The target was a carrier domain-containing protein from Paenibacillus, and the sequence used may represent a single domain of it. Its binding site was a largely helical surface with adjoining loops, approached by a 94-residue minibinder. All structures and outcomes described here were computed, so each effect on binding is a prediction and not a measurement.

Target sequence: MEHEIENKLSQIINQVKGTDAEFCAEDNFIEQLSMDSMDIIQVIVAIQHEFGLDFFGNQIDIDILNEFGRLADYIKQNAVQAPLGSEL

Starting binder sequence: SKLSWLKLFYDFFKRYYERYGDDFSEELKENFEKVIEKFEKIVSGDSDDVKDDLEEIVEIVEDMIDEFDGYPEFGEDMKEFLRDAKKMLKKMIQ

The site comprised a nonpolar patch formed by the target's Met38, Ile40, Ile41, Ile44, Val45, Phe56 and Ile62, bordered by polar residues including Asp36, Ser37, Asp54 and Gln59. The binder met it with helices 1 and 4. Throughout, residues numbered 36 to 65 belong to the target, and all others to the binder. Each mutant was built from the current lead, initially the starting design, and its mutations were carried forward only if it was predicted to bind better.

For L8W/M88L, the prediction was much weaker binding. Leu8 in helix 1 had nestled among the target's Ser37, Ile40, Ile41 and Ile62. Tryptophan reached Ile44 but gave up Ser37 and Ile41, and the neighboring Trp5 and Phe12 also lost contacts. Leu88 in helix 4 kept the partners of methionine, Phe56 and Gln59. The indole may have been too bulky for its place, although the two mutations were not separated.

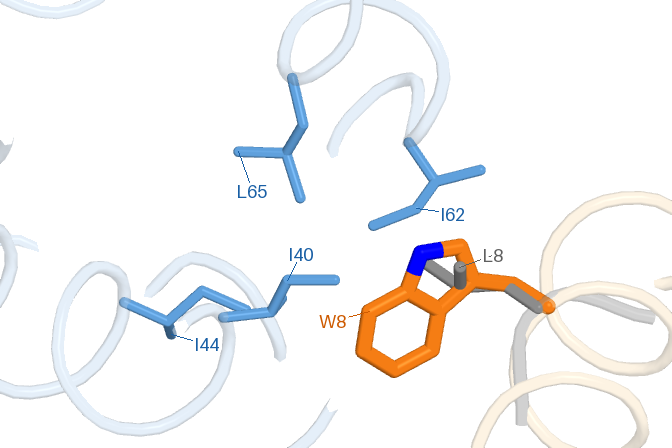
L8W, with the old binder laid onto the new pose, showing the old side chain in gray, the new one in orange and the target's Ile40, Ile44, Ile62 and Leu65 in blue. These views use one predicted model apiece and draw its polar contacts as dashes; the discussion ignores those that don't recur across predictions.

Given R15G/E80Q, the binder was expected to bind the target far less well. Arg15 had lain against the target's Asp36 and Met38, and Glu80 had formed a hydrogen bond with His49. Neither replacement held a lasting contact. Glycine leaves no side chain to cover Met38 and tends to destabilize helices, either of which could have contributed.

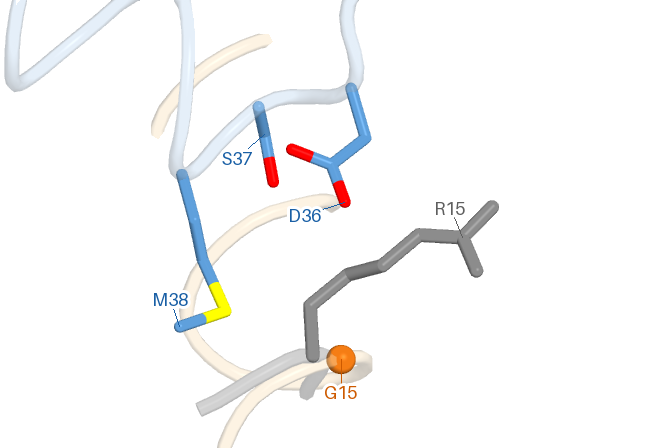
R15G beside the target's Asp36, Ser37 and Met38.

Introducing W5F/E80D loosened modeled binding considerably. Trp5 had touched the target's Ile44, Phe56 and Ile62 while hydrogen bonding to the backbone of Ile60. Phenylalanine, which has no side-chain donor, lost that bond and exchanged Ile44 for Phe55. The shorter Asp80 no longer engaged His49, so both helices had given up a polar contact.

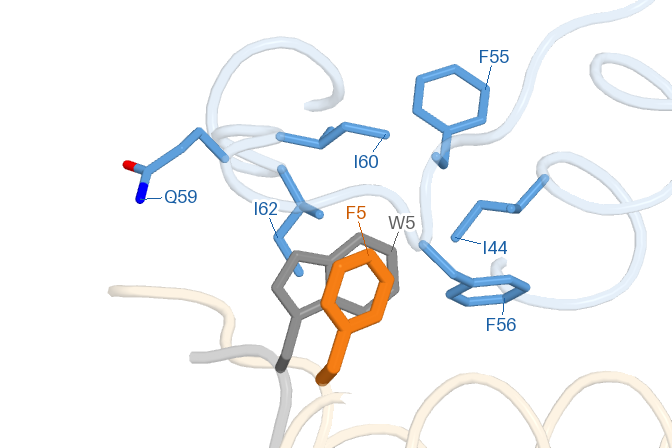
W5F among the target's Ile44, Phe55, Phe56, Ile60 and Ile62.

Adding F12D/M88Y made predicted binding much weaker. Phe12 had covered the target's Ser37, Met38 and Ile41, and Met88 had rested against Phe56 and Gln59. The mutant could not be placed reliably on the target, so its contacts could not be interpreted. Burying a carboxylate against nonpolar side chains would be costly, but a role for Tyr88 could not be excluded.

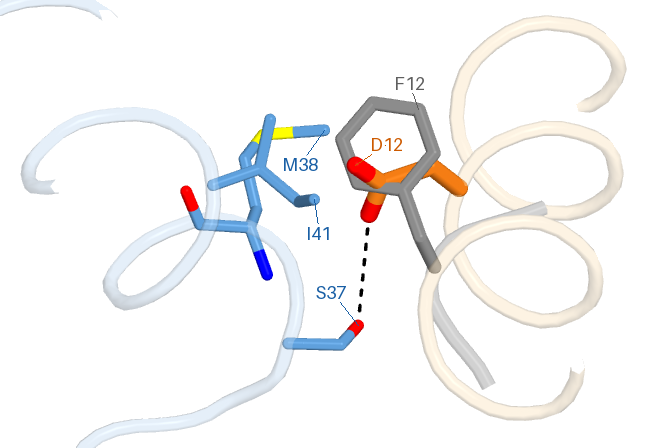
F12D with the target's Ser37, Met38 and Ile41.

The computed verdict on F12S/K87R was a large loss of affinity. Ser12 made additional hydrogen bonds with the target's Ser37 but abandoned Met38 and Ile41. Arg87, despite its positive charge, did not maintain the salt bridge from Lys87 to Asp54. The new polar bonds apparently could not compensate for the loss of both the ring and the ion pair.

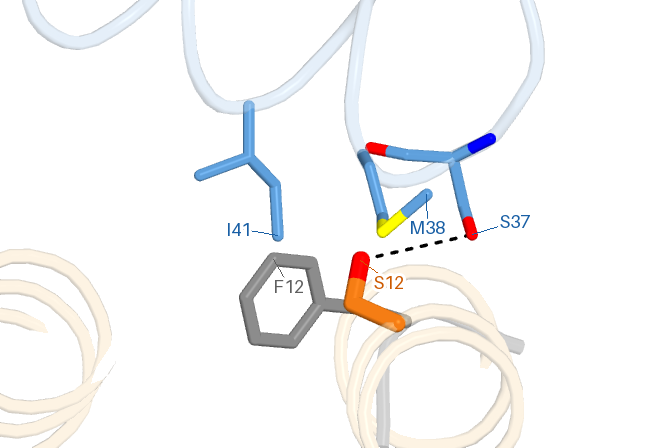
F12S facing the target's Ser37, Met38 and Ile41.

With D84G/M88F, the binder was predicted to bind the target better. Asp84 had lain against the target's Phe56, with its negative charge close to that of Asp54. Glycine removed this pairing and only grazed Phe56. One helical turn away, Phe88 retained the contacts with Phe56 and Gln59 and added a hydrogen bond from its backbone to Gln59. Relief of repulsion and a better-fitting ring were both plausible causes, and the mutant became the current lead.

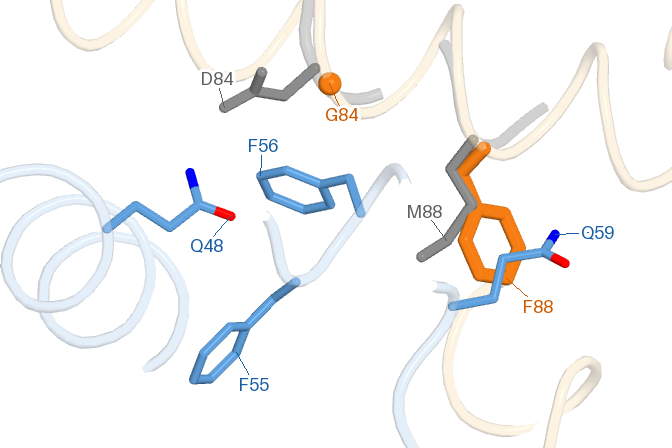
M88F and D84G near the target's Gln48, Phe55, Phe56 and Gln59.

When S4K/D77L was introduced, modeled binding tightened. Ser4 had scarcely reached the target's Ile62, whereas lysine lay along it and formed a salt bridge with Asp63. Asp77 had lacked a stable partner, but leucine settled against Gln42 and Val45. Both mutations thus extended the interface with complementary chemistry, which presumably outweighed some lost contact with Gly57. They were carried forward together in the current lead.

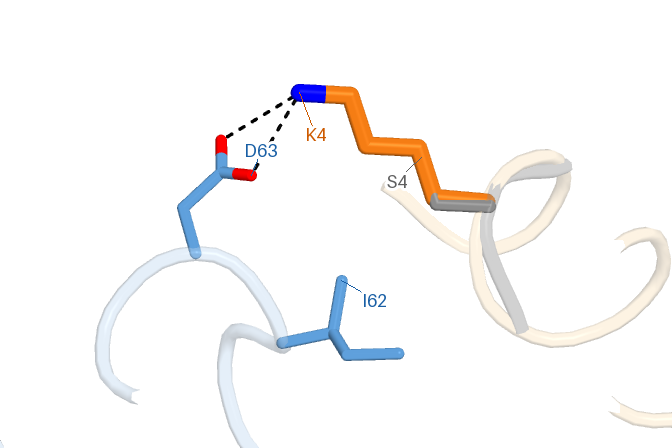
S4K alongside the target's Ile62 and Asp63.

Adding F12L/L77R was expected to weaken binding. Leu12 still touched the target's Ser37, Met38 and Ile41, but the backbone hydrogen bonds from binder positions 11 and 12 to Ser37 disappeared. Arg77 lost the contacts with Gln42 and Val45 and found no replacement. A smaller side chain at 12 and a charge facing nonpolar Val45 could each have been responsible.

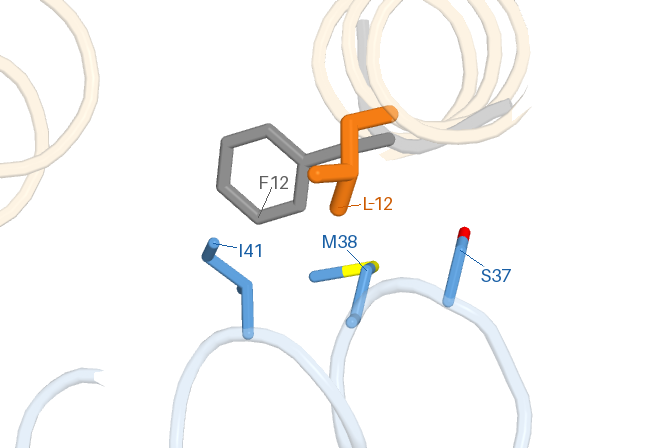
F12L against the target's Ser37, Met38 and Ile41.

K2N/F12L returned a prediction of weaker binding. Asn2 made fuller contact with the target's Gln59 than Lys2 had. Leu12 kept Met38 and Ile41 but parted from Ser37, and Arg15 left Met38. Because F12L had now accompanied a decline with different partners, leucine seemed an incomplete substitute for the broad, flat ring.

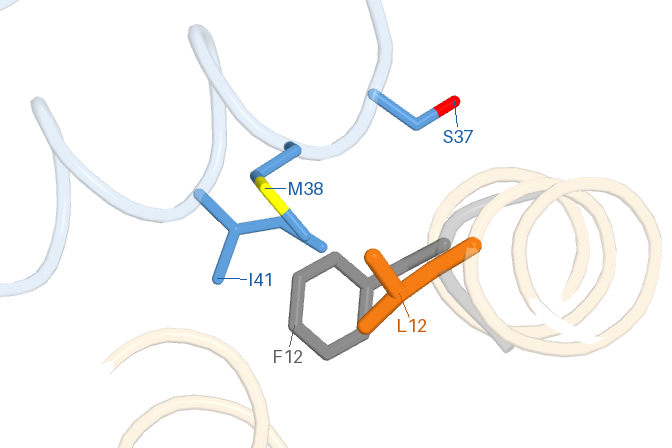
F12L with Ser37, Met38 and Ile41 of the target.

Once given F12A/F81T, the binder was likely, according to the model, to bind less well. Ala12 reached only the target's Ser37. Phe81 in helix 4 had spanned Ile41 and Phe56, whereas threonine touched Ile41 alone. Phe9 gained contact with Ile41, but this probably did not make up for removing two rings from the nonpolar patch.

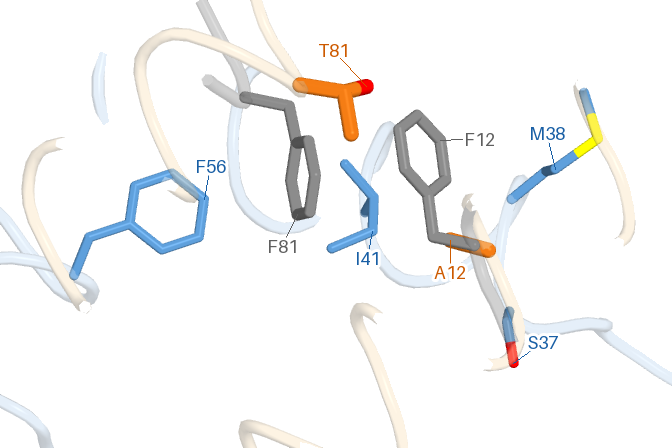
F12A and F81T opposite the target's Ser37, Met38, Ile41 and Phe56.

Introducing F12A/F81D led to much looser predicted binding. Ala12 again retained only the target's Ser37, and Asp81, like threonine, kept Ile41 and lost Phe56. This mutant differed from the preceding one solely at position 81, so the steeper decline could be assigned to aspartate in place of threonine. Since their contacts were alike, the likely cost was that of holding a charge against Ile41.

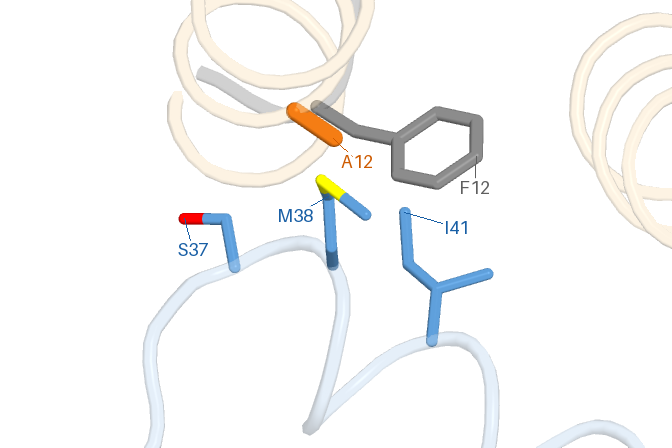
F12A beside the target's Ser37, Met38 and Ile41.

The addition of W5Y/K91N reduced computed affinity. Tyr5 preserved the hydrogen bond to the target's Ile60 backbone and the contacts with Phe56 and Ile62 but, like phenylalanine, missed Ile44. Lys91 had bonded to the backbone of Gly57 and leaned on Gln59, whereas the shorter asparagine merely brushed them. Reduced reach at either position may have mattered.

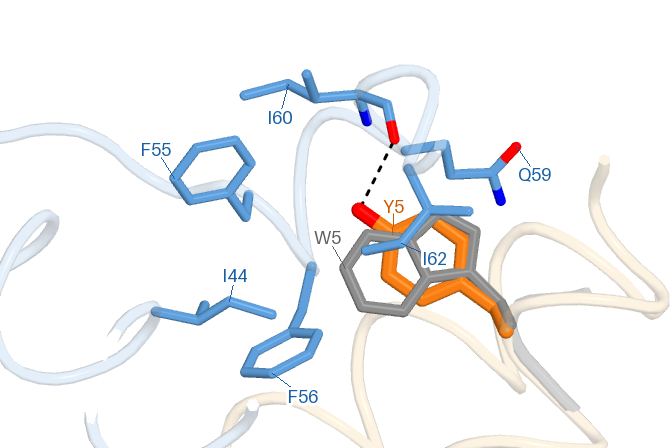
W5Y among the target's Ile44, Phe56, Ile60 and Ile62.

For K2R/L8G, the forecast was far weaker binding. Arg2 remained as marginal to the target's Gln59 as lysine had been. Gly8, however, lost Ile40 and Ile62 and kept only glancing contact with Ser37 and Ile41. Glycine probably left a cavity and a more flexible helix. Together with the tryptophan mutant, this suggested that position 8 suited a medium-sized nonpolar side chain.

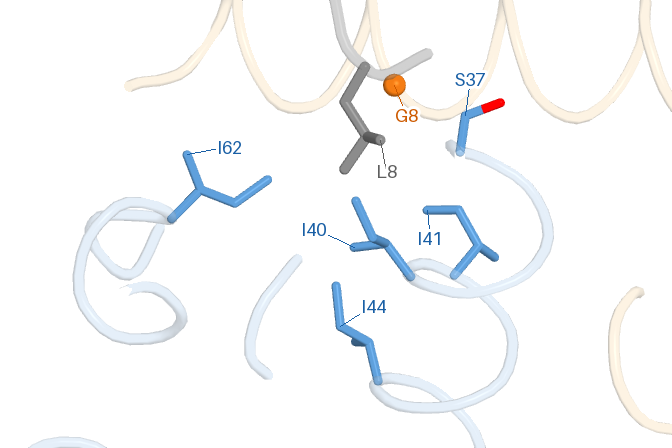
L8G facing the target's Ser37, Ile40, Ile41, Ile44 and Ile62.

Given G84S/F88M, the binder was predicted to hold the target much less well. Ser84 made more contact with the target's Phe56 than glycine had, while Met88 kept Phe56 and Gln59 but lost the backbone hydrogen bond to the latter. These modest changes did not readily explain so large a decline. Since no negative charge had returned at 84, removing repulsion was evidently not all that the Gly84 and Phe88 pair provided.

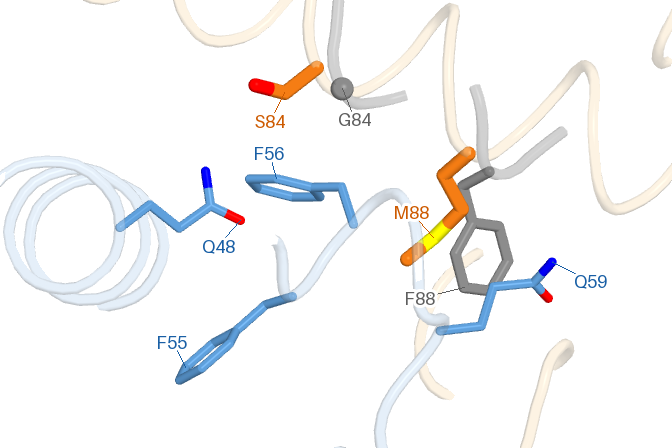
F88M and G84S near the target's Gln48, Phe55, Phe56 and Gln59.

On introducing F12L/R15P, predicted binding became looser. Leu12 again held the target's Met38 and Ile41 without Ser37. In the current lead, Arg15 formed a salt bridge with Asp36 and lay against Met38, and proline did neither. Proline can also distort a helix, although the decline was of the same order as in the other F12L mutants.

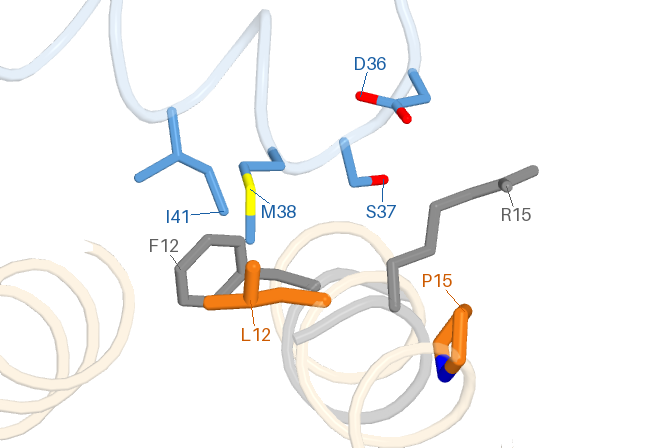
F12L and R15P beside the target's Asp36, Ser37, Met38 and Ile41.

Adding F12W/K91R made essentially no difference to expected binding. Trp12 reproduced the contacts of phenylalanine with the target's Ser37, Met38 and Ile41, including the backbone hydrogen bond. Arg91 lost Gln59 but still bonded to the Gly57 backbone. A large aromatic ring and a long hydrogen-bond donor appeared to preserve the respective roles, and the current lead was retained.

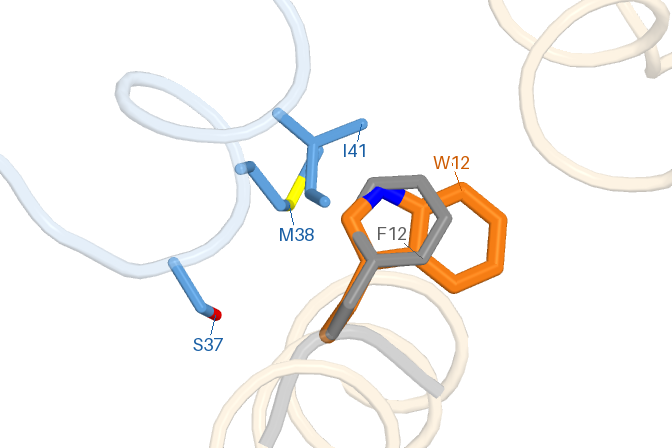
F12W against the target's Ser37, Met38 and Ile41.

For F12W/L77Y, the prediction was little change in binding. Trp12 again matched phenylalanine, and Tyr77 kept the target's Gln42 and Val45 while extending to Ile41. Position 77 therefore seemed able to accommodate a ring, but the additional contact brought no evident advantage, and neither mutation was kept.

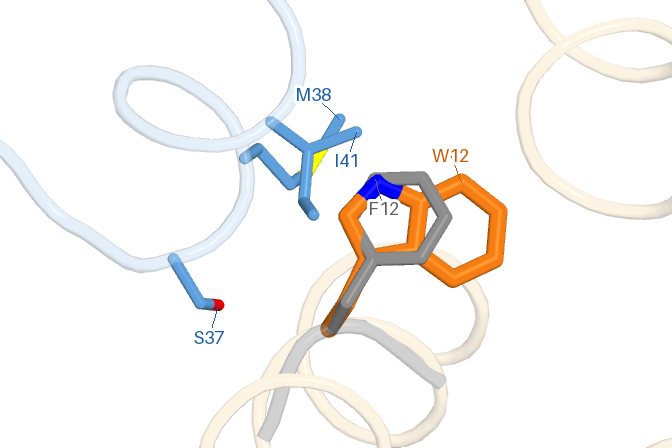
F12W with Ser37, Met38 and Ile41 of the target.

With E80D/F88I, the binder was expected to bind far less well. Here Asp80 retained both the contact with the target's Val45 and the hydrogen bond to His49. Ile88 still touched Phe56 but lost Gln59 altogether. This pointed toward position 88, where a β-branched side chain may fit poorly, although E80D was never tested alone.

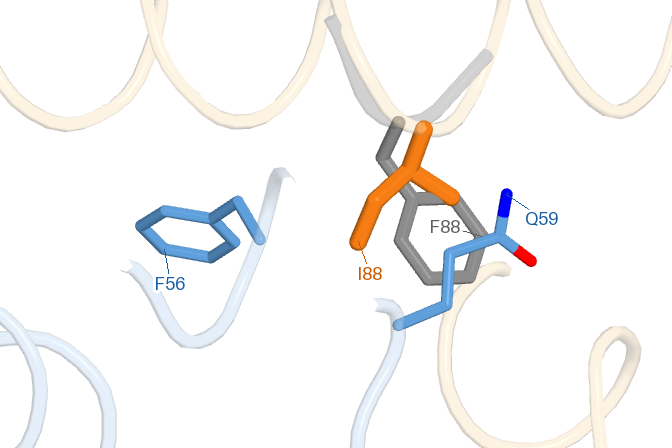
F88I near the target's Phe56 and Gln59.

Introducing K4L/R15I left modeled binding about steady. Leu4 kept the target's Ile62 but lost the salt bridge to Asp63. Ile15 gave up the ion pair with Asp36 yet, unlike glycine or proline, stayed against Asp36 and Met38 and also touched Ser37. Arg19 now paired with Asp36 and Phe74 reached Met38, perhaps compensating. The backbone hydrogen bonds to Ser37 and the bond from Glu80 to His49 also disappeared, suggesting that these were not indispensable. The mutations were not carried forward.

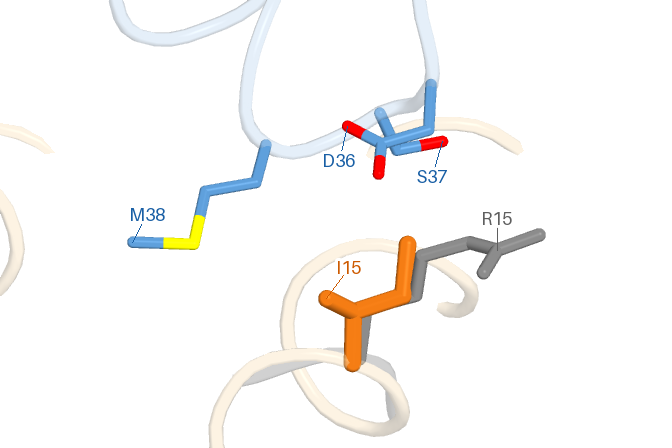
R15I beside the target's Asp36, Ser37 and Met38.

The best design overall was therefore S4K/D77L/D84G/M88F, which was predicted to bind better than the starting design and had a confidently modeled interface.

Final binder sequence: SKLKWLKLFYDFFKRYYERYGDDFSEELKENFEKVIEKFEKIVSGDSDDVKDDLEEIVEIVEDMIDEFDGYPEFGELMKEFLRGAKKFLKKMIQ

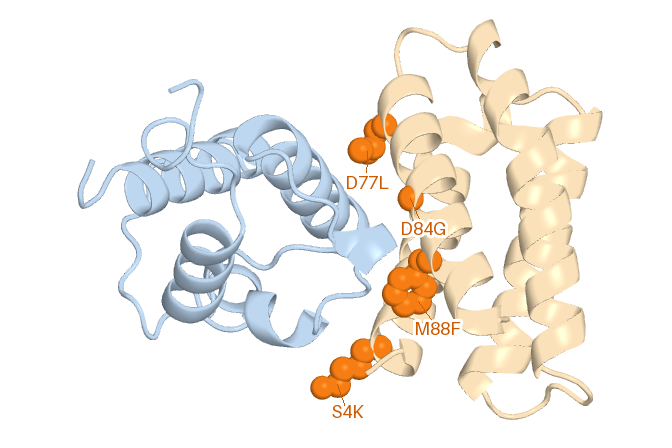
The whole final complex, with the target in pale blue, the binder in pale orange and the side chains that differ from the start as orange spheres.

Taken together, the predictions favored a binder that covered the target's nonpolar patch with closely fitted side chains, although paired mutations left most individual assignments inferential. On helix 1, they favored tryptophan at 5, reaching Ile44 and the Ile60 backbone, leucine at 8, against Ile40, Ile41 and Ile62, and phenylalanine or tryptophan at 12, over Ser37, Met38 and Ile41. Position 15 was best served by a side chain able to lie against Met38, whether arginine or isoleucine. On helix 4, the preferred residues were leucine or tyrosine at 77, facing Val45, phenylalanine at 81, spanning Ile41 and Phe56, and glycine at 84 together with phenylalanine at 88, beside Phe56 and Gln59.

Around this core, the favored design placed Lys4 near the target's Asp63, Glu80 near His49, Lys87 near Asp54 and a long donor at 91 near the Gly57 backbone, though some of these polar contacts appeared replaceable. The predictions argued against small or polar residues at 12 and 81, glycine or tryptophan at 8, glycine or proline at 15, and aliphatic replacements for Phe88. They also disfavored acidic side chains facing the target's Ile41 or crowding its Asp54.